Mutating a nanobody against a Thermotogales S4 domain protein

The target was an RNA-binding S4 domain-containing protein from Thermotogales.

Target sequence: MRIDKFLKLSGLIKRRKVSQEMIKAKMVKRNGITLKAGSRISEGDVLEIEFYNKRLKIRVKNLDPKKPEYEVLEETRVWSDSP

Starting nanobody, numbered sequentially along the chain: QVQLVESGGGLVQAGGSLRLSCAASGNIRNIREMGWYRQTPGSQRELVATILITASAGAGNTNYVDSVKGRFTISGDNAKNTVYLQMSSLKPEDTAVYYCNLDQFGIGDDDDEKYWGQGTQVTVSS

Here is the predicted structure of the unmutated complex.
Amino acid sequence: MRIDKFLKLSGLIKRRKVSQEMIKAKMVKRNGITLKAGSRISEGDVLEIEFYNKRLKIRVKNLDPKKPEYEVLEETRVWSDSP
Amino acid sequence: QVQLVESGGGLVQAGGSLRLSCAASGNIRNIREMGWYRQTPGSQRELVATILITASAGAGNTNYVDSVKGRFTISGDNAKNTVYLQMSSLKPEDTAVYYCNLDQFGIGDDDDEKYWGQGTQVTVSS
């Protein structure tokens, strides 16, 4: 499954065009390597996604054609701890 | 968290031009959609034009309602967090309150955020 399709169908991102722009902006990595437009993912892949001040690390659970699923391994806000 | 300030409205004769501005301030995300909607009394807000603003923004990221194509141009200045609507060949049916809109996108369980300006009146006389 293409990465932009996965991000949209899994519900991580609501619009596929936003997913495509995130990939162009190098916001999605697999094992420290930035994914490109047209990159395909596999079940069991671990993805790191940075968008605004939020960092997610997820595992691809399945690639169901209607609703692929992920599990959140780690979630962090990259802002300071407290004002 | 985000404020939108429109400017540039007013009274203009048919065939004339106006340029609307919308300045965004606050916690602005780097991928967002901004645009203009318009409303006449007794009607719902109507989309006029939108632009998807990204780090690699280009002309293909714009949308227009058919009635303004070729007459209106939306553009952005990312350094100022500002979008513009250049309106040309104005018609009396373009008379409305014009609202700036910002739609910025969440990831995972974060919601998308939507903000509106207060509106600016555009009046086109015959």

All structures and binding effects described here were computed, and none was tested by experiment.

The first variant changed the nanobody's leucine 52 to glutamate. In the starting design, the initial baseline, this CDR2 leucine packed against Glu21 on a target helix. The variant was predicted to bind far more weakly and was set aside. Modeling found no reliable pose for it, perhaps because the new carboxylate would face another negative charge on Glu21.

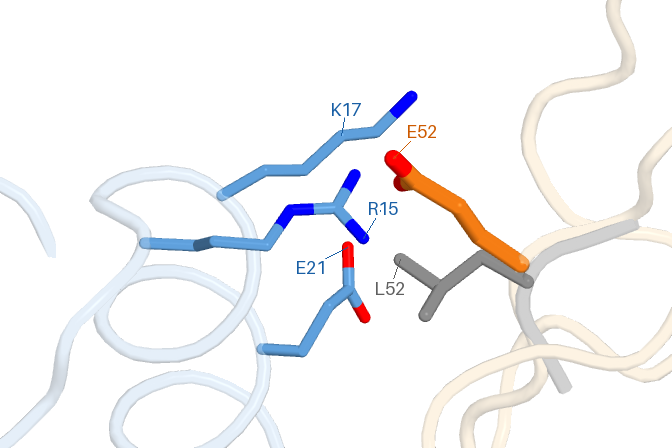
Leucine 52 to glutamate, overlaid on the earlier pose near target Arg15, Lys17 and Glu21, with the old side chain gray, the new one orange and target residues blue. In every panel, a dashed line is a polar contact in that particular model; the discussion ignores those that don't recur across predictions.

Next came two CDR3 mutations, glycine 108 to asparagine and aspartate 112 to threonine. Gly108 formed a backbone-to-backbone hydrogen bond with target Leu12, while Asp112 had no consistent partner. The prediction flagged a large affinity loss, and the baseline stayed. No trustworthy complex emerged. A side chain at 108 may have disturbed the close backbone approach, though either mutation could have been responsible.

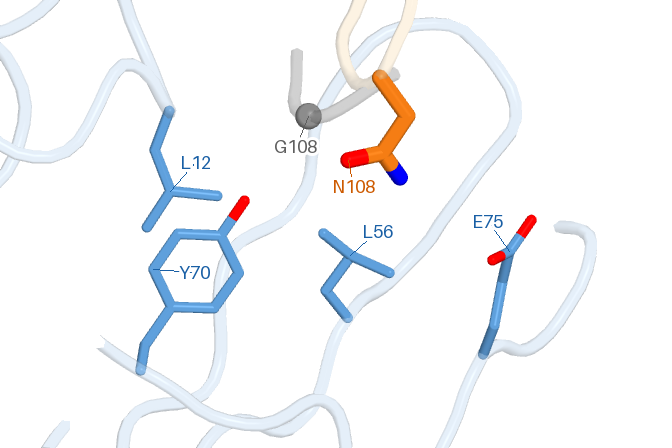
Glycine 108 to asparagine, with target Leu12, Leu56, Tyr70 and Glu75.

Another CDR3 pair changed phenylalanine 105 to tryptophan and isoleucine 107 to tryptophan. Phe105 rested on target Arg15 and Val18, and Ile107 nestled among target Leu12, Ile13, Ile49, Phe51, Tyr52 and Leu56. Together, the mutations were predicted to hurt binding badly and were dropped. The placement became uncertain. Tryptophan may have overfilled the largely hydrophobic site around 107, but that mutation was never tested alone.

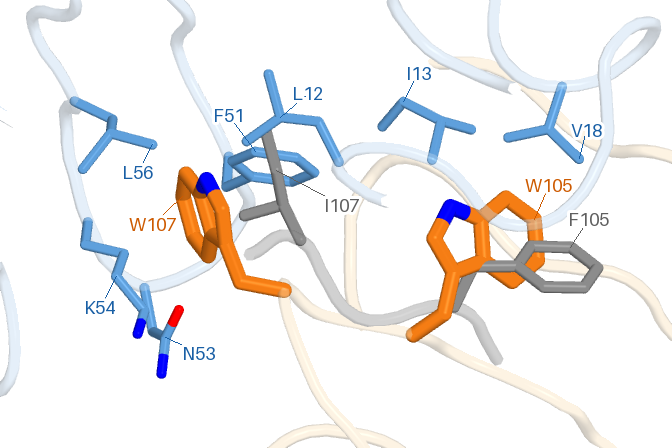
Phenylalanine 105 and isoleucine 107 to tryptophan, with target Leu12, Ile13, Val18, Phe51 and Leu56.

Between those positions, glycine 106 was changed to serine. The glycine only grazed target Leu12, Ile13, Phe51 and Tyr52. Against the baseline, this variant was expected to bind more weakly and was not kept. It lacked a dependable pose. Glycine allows tight turns and close approaches, and the loop may have needed one or both here.

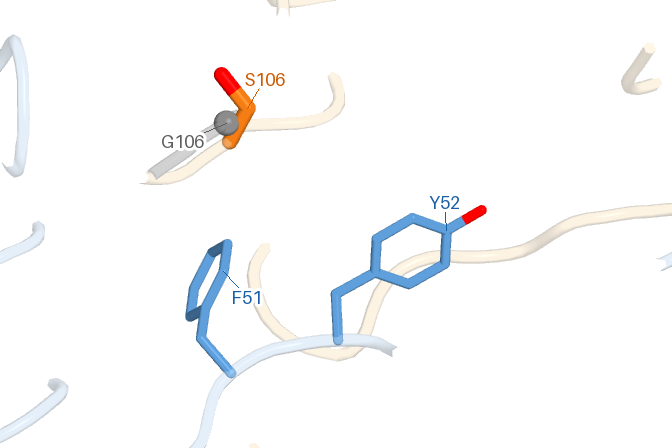
Glycine 106 to serine, with target Phe51 and Tyr52.

The following variant combined isoleucine 31 to arginine in CDR1 with threonine 54 to serine in CDR2. Ile31 packed against target Glu21, Met22, Met27 and Phe51, and Thr54 against Glu21. Modeling signaled a large drop in affinity, so neither mutation advanced. The binding arrangement was unresolved. A long, charged arginine probably suited the methionines and phenylalanine poorly, although the serine may also have contributed.

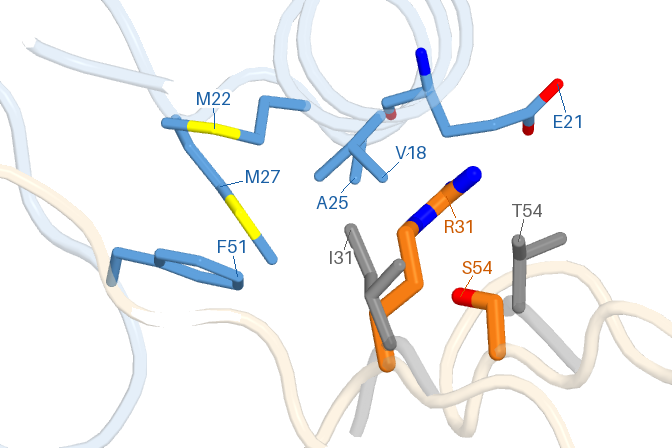
Isoleucine 31 to arginine and threonine 54 to serine, overlaid on the earlier pose near target Glu21, Met22, Ala25, Met27 and Phe51.

The nanobody's leucine 52, which lay against target Glu21, was then changed to methionine. This made little difference to predicted binding, and leucine stayed. Methionine touched both Lys17 and Glu21 on the target. Nanobody Thr54 traded target Glu21 for Ala25, and Ile107 lost touch with target Tyr52. A flexible, nonpolar side chain of similar size apparently fitted without offering a net gain.

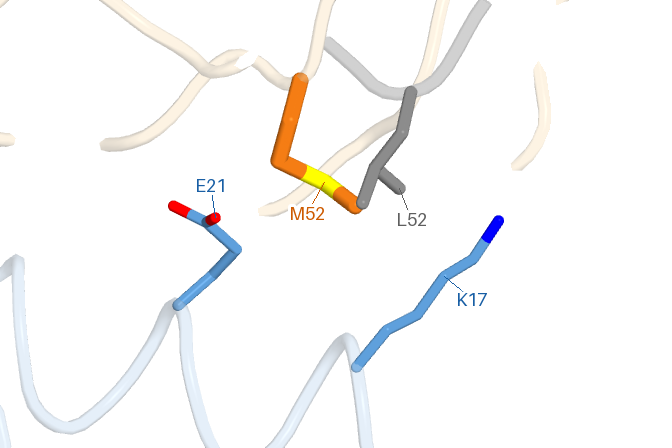
Leucine 52 to methionine, with target Lys17 and Glu21.

In CDR3, aspartate 112 was changed to proline. The aspartate had no persistent contact with the target. Compared with the baseline, the variant was predicted to bind much more weakly and was discarded. It could not be placed reliably, and direct contacts did not explain the result. The loop's shape or charge may have depended on the aspartate.

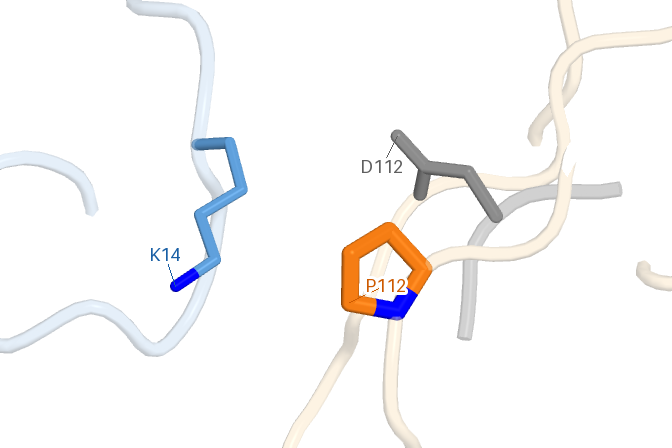
Aspartate 112 to proline, with target Lys14.

The next mutation was threonine 54 to histidine, at a CDR2 position that leaned on target Glu21. The calculations pointed to an affinity loss, leaving the baseline unchanged. No convincing pose was obtained. An imidazole ring may have fitted against the helix less comfortably than the compact, branched threonine.

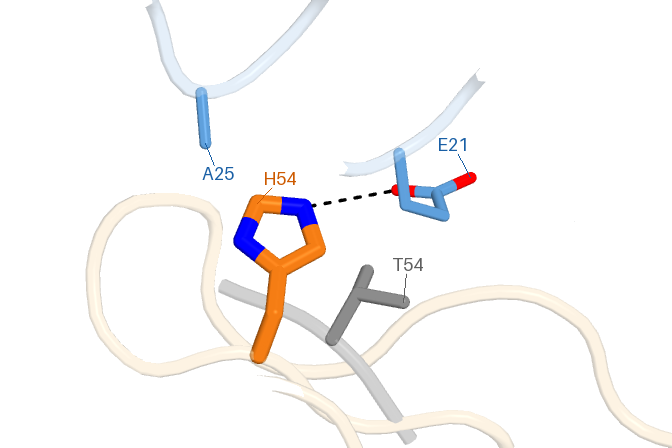
Threonine 54 to histidine, with target Glu21 and Ala25.

Another variant changed leucine 52 to tyrosine, again replacing the nanobody's contact with target Glu21. This was predicted to hurt binding and was not adopted. Its pose was uncertain. Since methionine had been tolerated, the rigidity and width of the ring were plausible obstacles.

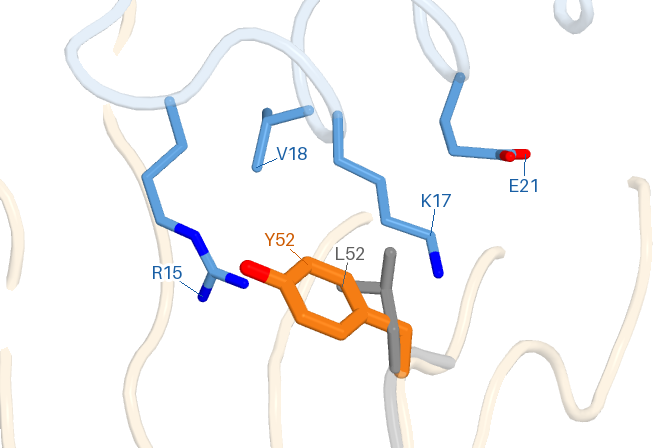
Leucine 52 to tyrosine, overlaid on the earlier pose near target Arg15, Lys17, Val18 and Glu21.

Glycine 106, in light contact with target Leu12, Ile13, Phe51 and Tyr52, was next changed to tyrosine. The modeled variant bound far more weakly than the baseline and was rejected. It had no well-defined position on the target. Nearby aromatic residues could in principle stack with a tyrosine, but there was probably no room for it.

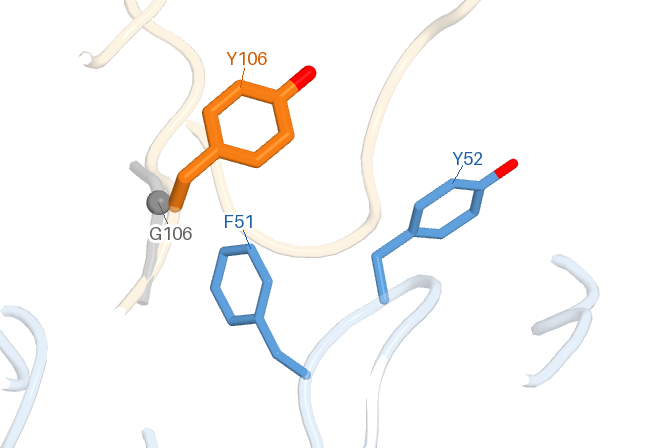
Glycine 106 to tyrosine, with target Phe51 and Tyr52.

The same lightly touching residue was also changed from glycine 106 to valine. The prediction flagged a severe affinity loss, so glycine remained. Again the complex was unresolved. Serine had cost less than valine or tyrosine, consistent with a cramped turn that disfavored even a small side chain and larger ones more so.

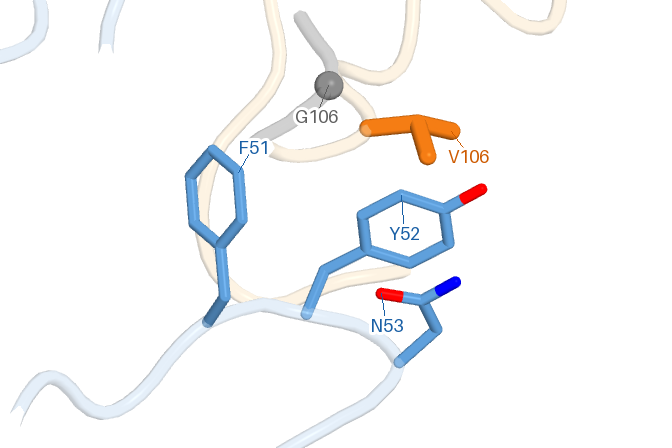
Glycine 106 to valine, with target Phe51, Tyr52 and Asn53.

In CDR1, arginine 29 was changed to serine. The arginine packed against Tyr52 in a target loop. The mutation was predicted to help binding, and this variant became the baseline. Ser29 still touched the tyrosine, now joined by nanobody Asn27 and Gln104. Ile107 gained target Met22 while losing Leu12 and Ile13, and Ile31 lost target Phe51. The shorter side chain probably let neighboring residues close around the tyrosine.

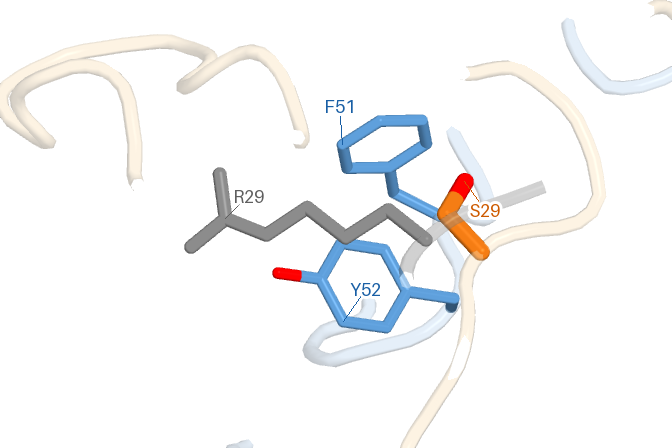
Arginine 29 to serine, with target Phe51 and Tyr52.

On this baseline, isoleucine 31 was changed to asparagine. The isoleucine lay against target Glu21, Met22 and Met27. The variant was expected to bind much more weakly and went no further. Modeling gave no credible pose. Asparagine is similar in size, but its polar amide probably replaced isoleucine's fit against the methionines poorly.

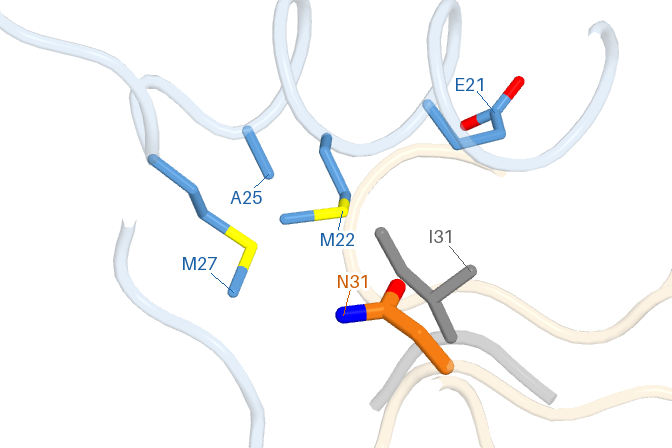
Isoleucine 31 to asparagine, with target Glu21, Met22, Ala25 and Met27.

Then serine 29, which contacted target Tyr52, was changed to tyrosine. Modeling indicated a large affinity loss, and serine was retained. The variant could not be positioned with confidence. Together with the arginine result, this suggested that bulk at 29 obstructed packing around the target's ring.

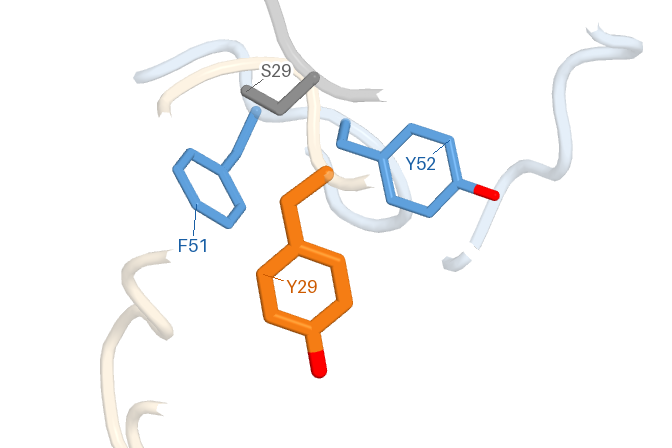
Serine 29 to tyrosine, with target Phe51 and Tyr52.

Also in CDR1, glutamate 33 was changed to arginine. The glutamate formed a salt bridge with target Arg15. The charge reversal was predicted to strengthen binding and was carried into the baseline. Arg33 had no stable target contact, but nanobody Asp112 took over the salt bridge with Arg15, and Asp110 gained a hydrogen bond to target Asn53. The benefit seemed indirect, perhaps arising because the acidic CDR3 settled more favorably once a competing negative charge was gone.

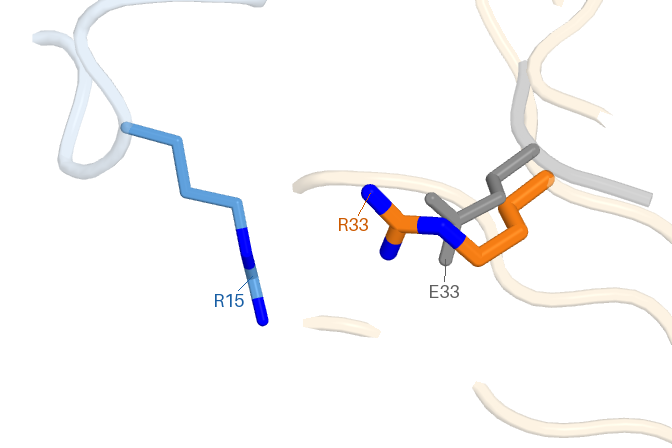
Glutamate 33 to arginine, with target Arg15.

A CDR2 variant paired alanine 55 to proline with serine 56 to asparagine. Ala55 just brushed target Ala25, and Ser56 just brushed target Glu21. The variant was predicted to bind more tightly than the baseline and replaced it. Pro55 packed on Ala25. Asn56 hydrogen-bonded to both the backbone and side chain of Glu21 and rested against target Lys24, while nanobody Thr54 also gained a hydrogen bond to Glu21. Proline may have stiffened the loop while asparagine reached the helix, but their contributions were not separated.

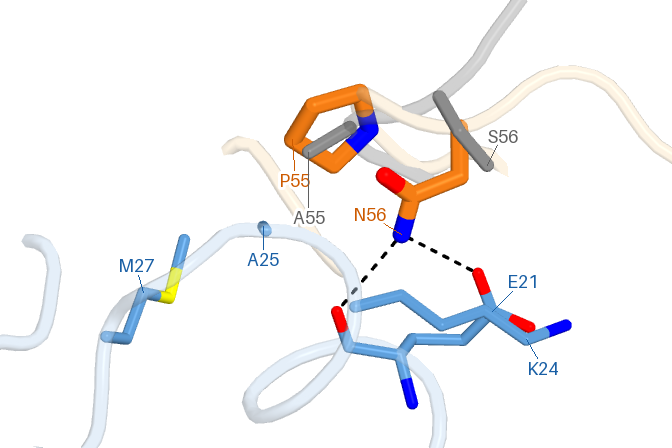
Alanine 55 to proline and serine 56 to asparagine, with target Glu21, Lys24, Ala25 and Met27.

The nanobody's leucine 52, by now packing against target Lys17, was changed to tryptophan. The prediction flagged a large affinity loss, and the mutation was dropped. Trp52 touched target Lys17 and Val18, but Thr54 lost its hydrogen bond to target Glu21, Asn56 lost its bond to that residue's backbone, and Asn27 left target Tyr52. The large ring apparently gained local packing by displacing its neighbors.

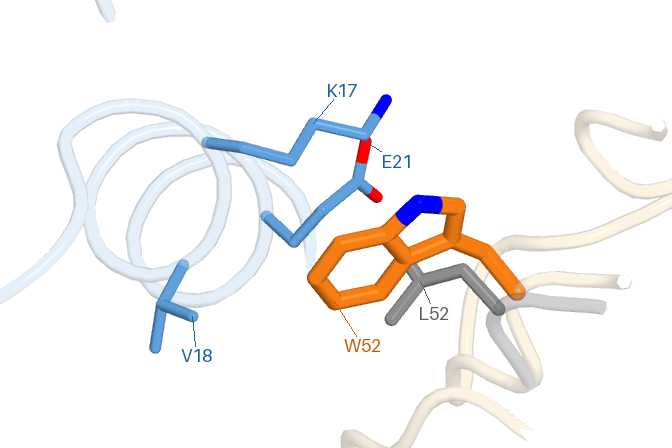
Leucine 52 to tryptophan, with target Lys17, Val18 and Glu21.

In CDR1, isoleucine 31 was changed to leucine. In this baseline, the isoleucine packed against target Glu21, Met22, Met27 and Phe51. The swap was predicted to hurt binding greatly and was not kept. Leu31 retained only the methionines. Pro55 gained target Met27 and Ile107 gained target Leu12 and Ile49, but Thr54 and Asn56 lost their hydrogen bonds to Glu21. Hydrophobicity alone seemed insufficient, and isoleucine's branching probably helped keep the loops aligned with the helix.

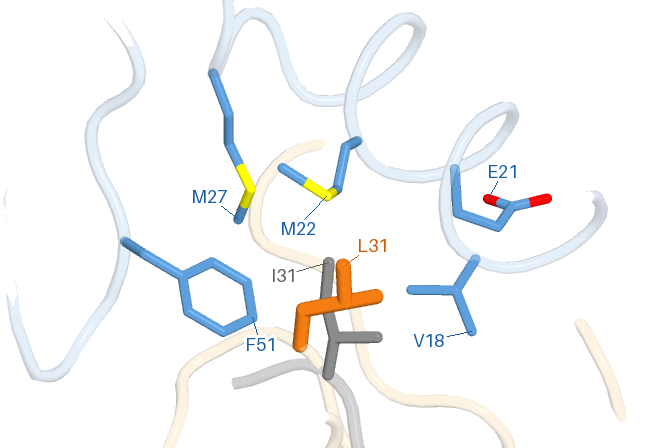
Isoleucine 31 to leucine, with target Val18, Glu21, Met22, Met27 and Phe51.

The best design carried arginine 29 to serine, glutamate 33 to arginine, alanine 55 to proline and serine 56 to asparagine. It had a confidently modeled interface and was predicted to bind far better than the starting nanobody.

Final sequence: QVQLVESGGGLVQAGGSLRLSCAASGNISNIRRMGWYRQTPGSQRELVATILITPNAGAGNTNYVDSVKGRFTISGDNAKNTVYLQMSSLKPEDTAVYYCNLDQFGIGDDDDEKYWGQGTQVTVSS

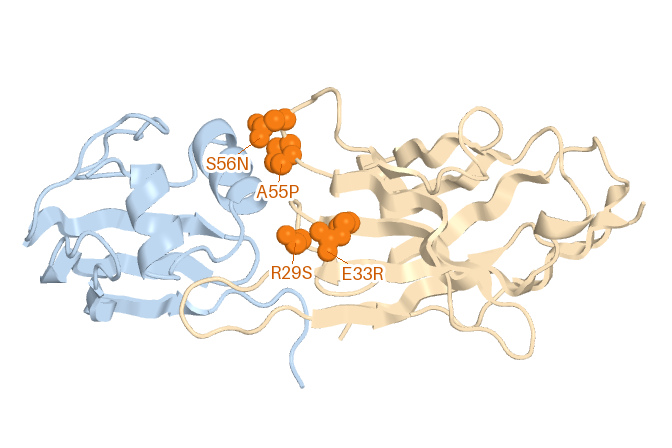
The final complex, with the target pale blue, the nanobody pale orange and side chains that differ from the start as orange spheres.

Against this target, the predictions favored a closely fitted hydrophobic center: nanobody Ile31 against target Met22, Met27 and Phe51, Ile107 among target Ile13, Met22, Phe51 and Leu56, and Phe105 over target Arg15 and Val18. They favored glycine at 106 and a small serine at 29 beside target Tyr52, while Gly108 preserved the backbone bond to target Leu12. Along the target helix, they favored leucine or methionine at nanobody position 52, the Pro55 and Asn56 pair, and hydrogen bonds from Thr54 and Asn56 to target Glu21.

The preferred design also matched the target's basic residues with CDR3 aspartates: Asp109 with Lys54, Asp110 with Lys54 and Arg77, and Asp112 with Arg15. Arginine was favored over glutamate at nanobody position 33, despite lying near the like charge of target Arg15. On the nanobody, the predictions argued against acidic or aromatic residues at 52, polar or differently branched residues at 31, side chains at 106, bulk at 29, histidine at 54, proline at 112, and paired tryptophans at 105 and 107.